Student: What surface of the target does this minibinder cover?

Tutor: A patch made mostly of loops on the molybdopterin synthase sulfur carrier subunit, where nonpolar side chains lie among charged ones. All structures and outcomes here are computed, with no experimental confirmation.

Student: The target is: MAKVFIPALLHNFTGNVSQIDVDGENVRTVINNLDIEFPGIKEKLVEGHQIKPSISVAVDGNITPMGLLEEVGENSEVHFLPAISGG

The starting binder is: DDGEDSVDESIPEGVLEIIKQNYRRIRRTRRRIRRRPTLALLRRLRRHQARFLLYVRRLESLIDPSVAMDLIFAAADEVKAEAAAEEAAAQ

Backbone model:
Amino acid sequence: MAKVFIPALLHNFTGNVSQIDVDGENVRTVINNLDIEFPGIKEKLVEGHQIKPSISVAVDGNITPMGLLEEVGENSEVHFLPAISGG
Amino acid sequence: DDGEDSVDESIPEGVLEIIKQNYRRIRRTRRRIRRRPTLALLRRLRRHQARFLLYVRRLESLIDPSVAMDLIFAAADEVKAEAAAEEAAAQ
């Protein structure tokens, strides 16, 4: 399972759950399984078929431009972070 | 019609092939970085990611975006299966 770290801006939505283990081989599947645990959370992370522009995804400490397509390993850590628009 | 490597970028099938090629390059470059990270390899990774994303946007402009994403994920799975088969054969 991947360990997903939920951003603080969503902790009121998750009932203060800050991390959860979910299955998934890529970020899309991880988010779908996360939405099963917290119905509605997918709409807070995804717009259409892409990660929202306001969200950055990091897998194993690496911020990725690949979005939903980023590969996730069995013991990977997945962070959803506010996107940084400057330098 | 003498496109590079016989890939026609004007149709969805050709665009998808370029996406697949760049996804394969991304995976290969990441493997090299895991062994020995260098600035040159990091720059190469960013180039392949940028080209990958450019062609994803192009596919979304040619066909329905939800269909485009399904095809891209299937292509990514094909690349992963190719790599697994190559690894098994190279033992």

Does binding go down with I26K, in the binder's second helix?

Tutor: Yes, predicted binding goes down. I26 rests against target M66, and the lysine mutant has no reliable pose. A charge probably suits that nonpolar neighbour poorly. The start remains the incumbent, the best design so far, on which each substitution is made.

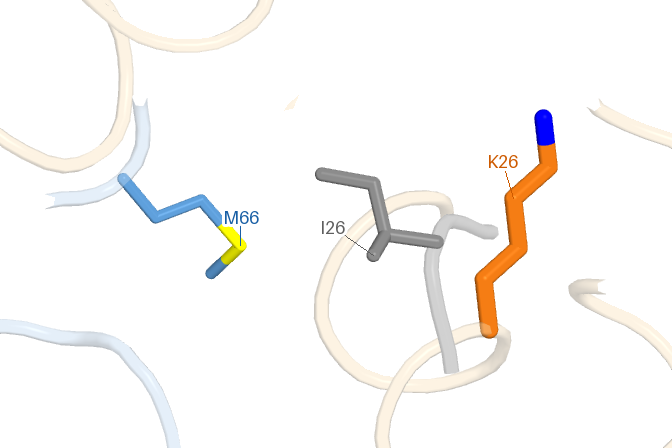
I26K beside target M66, with the old side chain gray, the new one orange and target residues blue. In every panel, a dashed line is a polar contact in that particular model; the discussion ignores those that don't recur across predictions.

Student: How does R30P change binding?

Tutor: It erodes predicted binding. R30 forms a salt bridge with target E70, whereas the mutant cannot be placed with confidence. Proline removes the charge and may also distort helix 2.

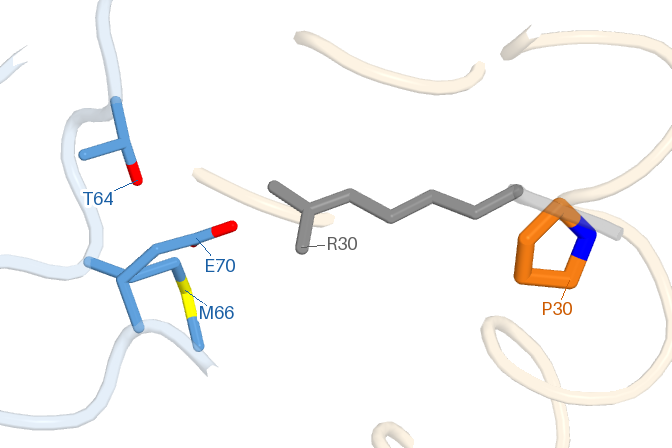
R30P laid onto the earlier design's pose, with target T64, M66 and E70.

Student: Would you expect A76L to destabilise the complex?

Tutor: No, the complex is predicted to be greatly stabilised. A76, in helix 4, has no lasting target contact, but leucine reaches target L69, and binder V56 now meets that residue too. The larger side chain probably completes a hydrophobic pocket around it. This mutant becomes the incumbent.

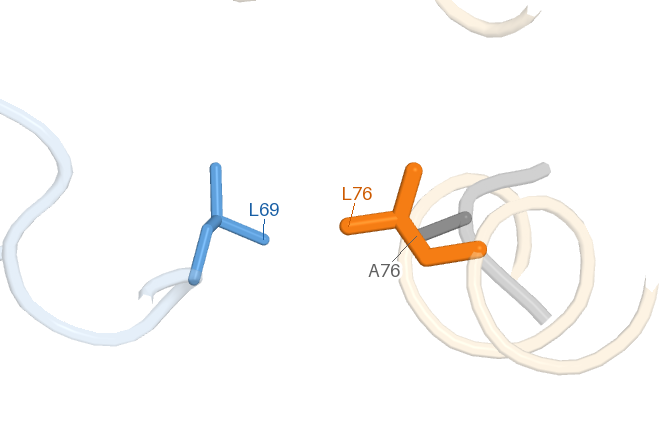
A76L with target L69.

Student: Should I worry about what E60L does to binding?

Tutor: No, it is predicted to enhance it, and the incumbent now carries both substitutions. E60, in helix 3, only grazes target Q50, and leucine makes no steady contact. Elsewhere, binder P65 settles against target H49, so the benefit may be indirect.

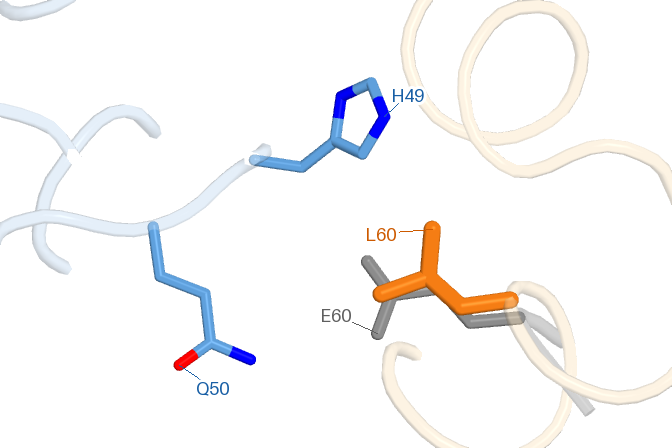
E60L with target H49 and Q50.

Student: After I26L, does binding drop?

Tutor: No, predicted binding stays about level, so the incumbent stands. Leucine lies against target M66 as isoleucine does, and their similar size and nonpolar character seem to serve equally.

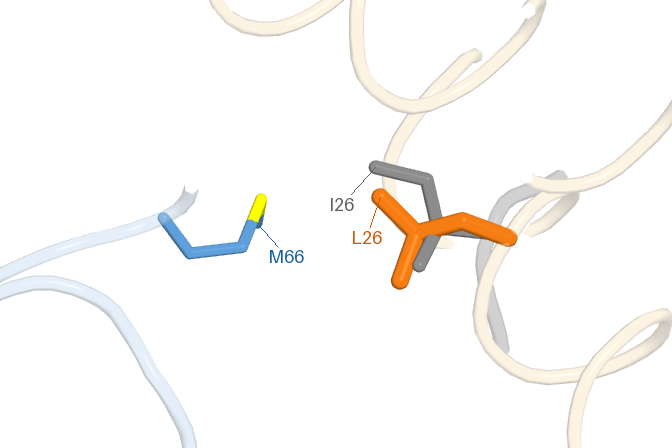
I26L with target M66.

Student: Briefly, what does I26V do?

Tutor: It leaves modelled binding much as it is, and I26 stays. The shorter valine loses steady contact with target M66. That suggests this contact is dispensable, and that lysine's trouble comes from what it introduces.

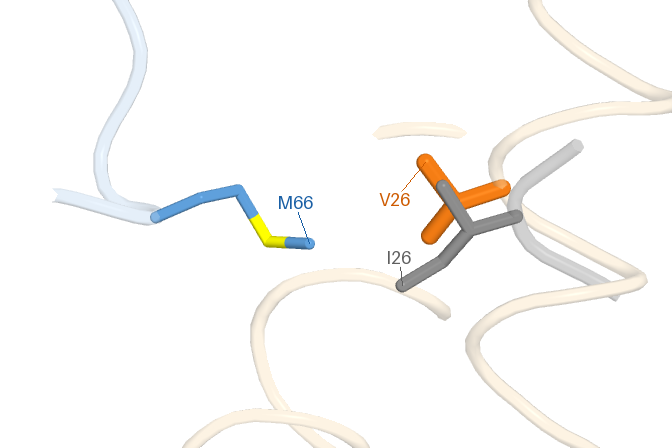
I26V with target M66.

Student: Is R46K likely to destabilise the complex?

Tutor: No, predicted stability stays about the same. R46, in helix 3, just brushes target I63 and P65, while lysine holds no contact. Such marginal contacts apparently contribute little, and the incumbent stands.

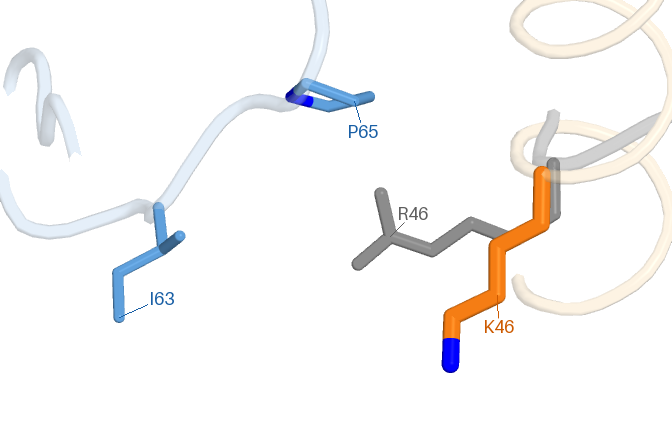
R46K with target I63 and P65.

Student: Is R46Q any cause for concern?

Tutor: No, it seems to leave predicted binding alone. Glutamine gives up the same faint contacts and the positive charge as well, so that charge looks unimportant. With nothing gained, R46 stays.

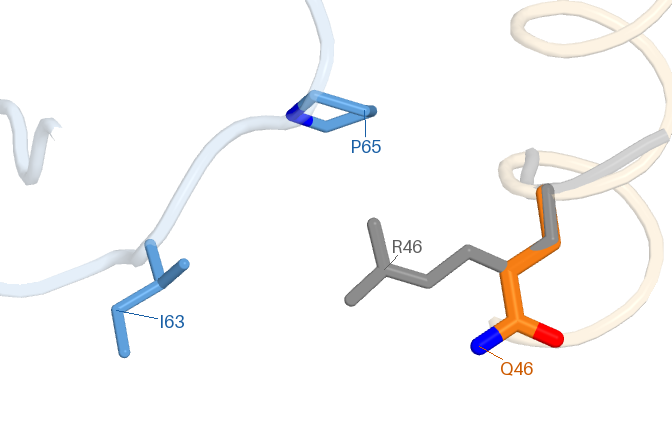
R46Q with target I63 and P65.

Student: Does binding fall with F52Y?

Tutor: Yes, predicted binding falls steeply. F52, in helix 3, sits against target M66 and L69, and the mutant has no trustworthy pose. Tyrosine adds only a hydroxyl, but this nonpolar spot may offer it neither room nor a hydrogen-bond partner.

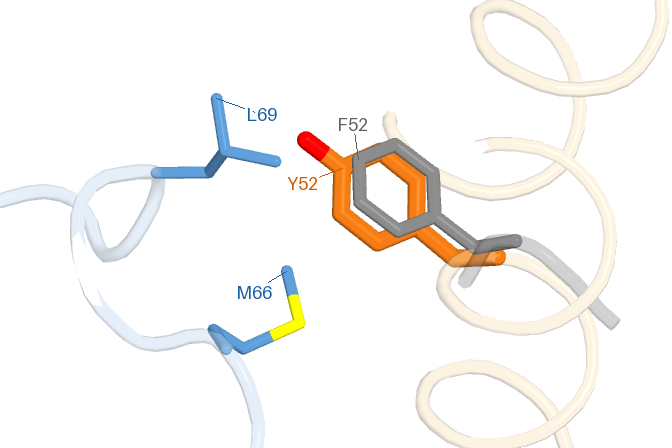
F52Y with target M66 and L69.

Student: How does L53I affect binding?

Tutor: It leaves computed binding about as is. Both isomers touch target P65 from helix 3, so moving the branch point seems tolerated. The incumbent keeps L53.

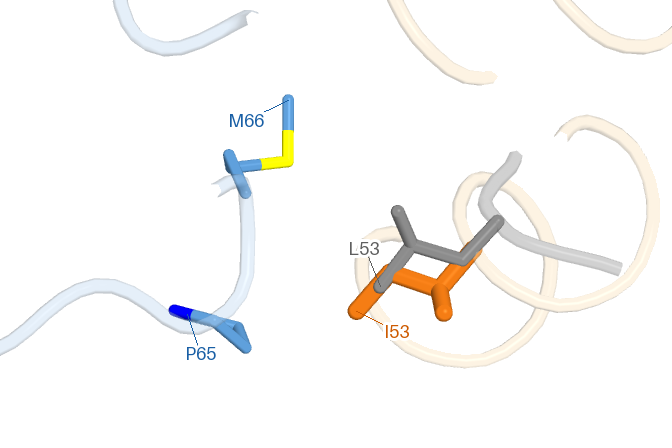
L53I with target P65 and M66.

Student: Would P65Q, at the binder's own proline, destabilise the complex?

Tutor: No, stability is expected to stay much the same. In helix 4, glutamine leans on target H49 as proline does, so the contact apparently needs no proline ring. The incumbent is unchanged.

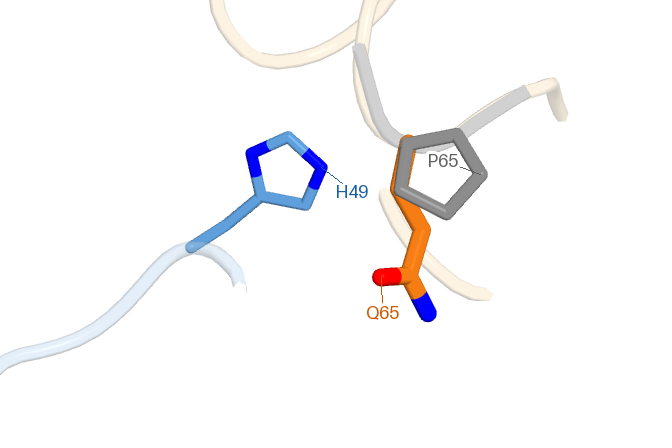
Binder P65Q with target H49.

Student: Should I be concerned about L53F?

Tutor: Yes, binding is predicted to worsen greatly. Phenylalanine keeps the contact with target P65 and adds M66, but binder Q49 loses target M66 and binder V56 loses target L69. Binder D77 also leaves the like-charged target E25, evidently without compensating. The bulky ring probably pushes the neighbouring packing apart.

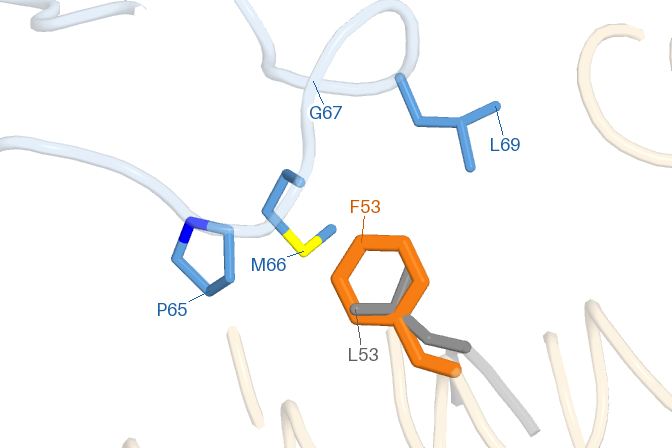
L53F with target P65, M66, G67 and L69.

Student: Does Y23Q lower binding?

Tutor: Yes, predicted binding goes down. Y23, in helix 2, lies against target M66 and hydrogen-bonds to target E71. Glutamine scarcely reaches either, and binder K80 loses its packing against that glutamate. Tyrosine seems to supply both a broad surface and a well-placed hydroxyl.

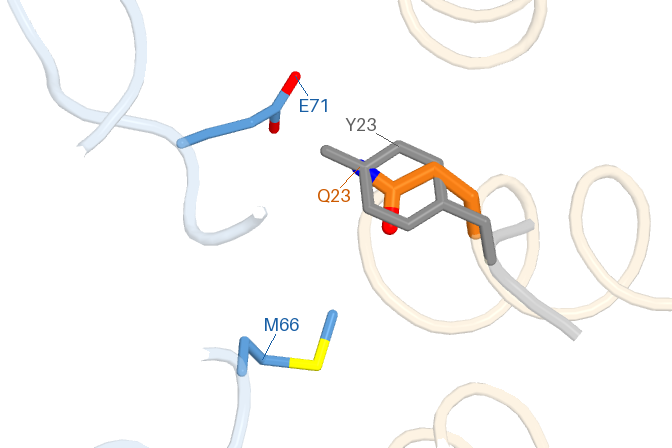
Y23Q with target M66 and E71.

Student: What is the effect of M69E?

Tutor: It erodes modelled binding. Binder M69, in helix 4, nestles against target H49 and L69. Glutamate instead forms a salt bridge with target R28 and a hydrogen bond to H49. These probably fail to repay the lost packing and the cost of stripping water from a charge.

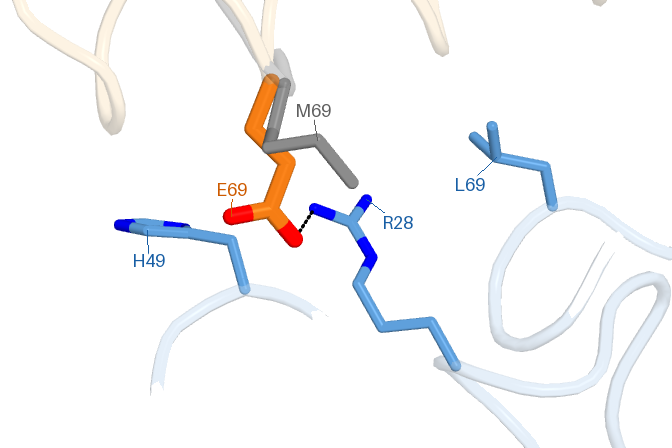
M69E with target R28, H49 and L69.

Student: Would you expect Q21R to make the complex less stable?

Tutor: No, predicted stability is about the same. Neither side chain at this helix 2 position keeps in touch with the target, which probably explains the indifference. Q21 stays.

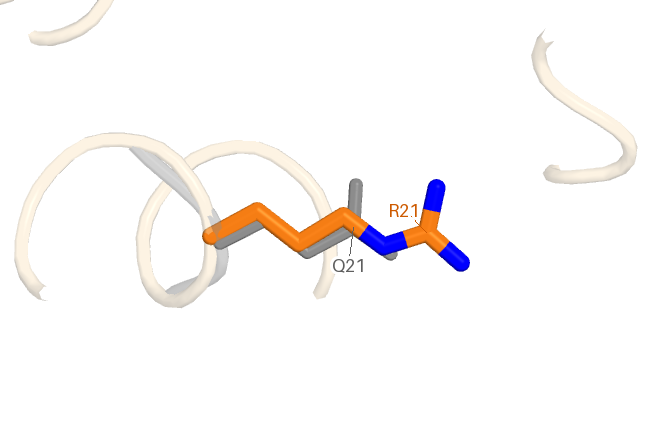
Q21R, with no target residue near enough to draw.

Student: Need I worry about R30E?

Tutor: Yes, binding is predicted to worsen sharply. The salt bridge to target E70 disappears, and glutamate finds no steady partner, although binder K80 gains a bridge to target E71. Repulsion from target E70 may explain why reversing the charge costs so much.

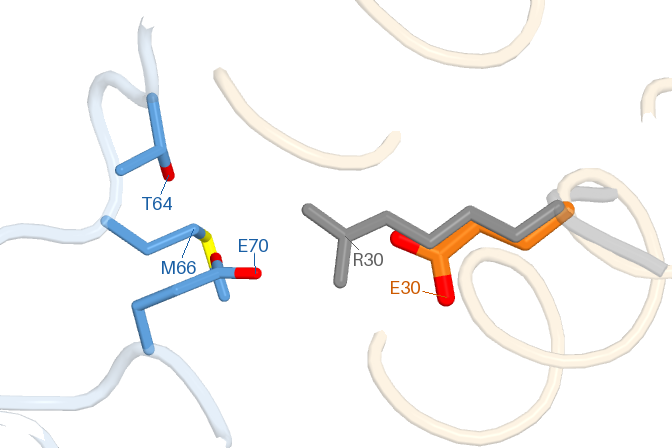
R30E with target T64, M66 and E70.

Student: Which design ranks best overall?

Tutor: A76L/E60L, with a confidently modelled interface and far better predicted binding than the start. Its sequence is: DDGEDSVDESIPEGVLEIIKQNYRRIRRTRRRIRRRPTLALLRRLRRHQARFLLYVRRLLSLIDPSVAMDLIFAALDEVKAEAAAEEAAAQ

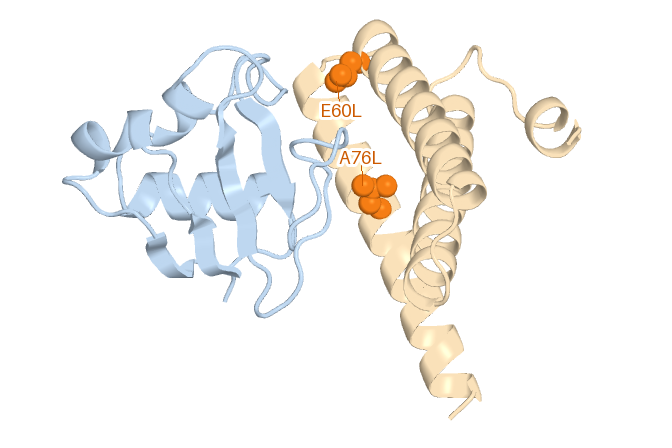
The whole final complex, with the target pale blue, the binder pale orange and the A76L/E60L side chains as orange spheres.

Student: So what does this target want from a binder?

Tutor: The predictions favor closely fitted nonpolar packing around target P65, M66 and L69. On the binder, that means leucine at 76, phenylalanine at 52, tyrosine at 23, leucine or isoleucine at 53, and isoleucine, leucine or valine at 26. Binder V56, M69, I72 and F73 also surround target L69, though only M69 is varied here. Leucine is favored over glutamate at 60, without a direct contact to explain it.

Around that core, they favor arginine at binder 30, facing target E70. Binder R27, D70 and K80 form further modelled salt bridges whose worth is untested, while binder positions 21, 46 and 65 tolerate the substitutions tried. The predictions argue against lysine at 26, glutamate at 69, proline or a negative charge at 30, glutamine at 23, an added hydroxyl at 52 and a bulky ring at 53.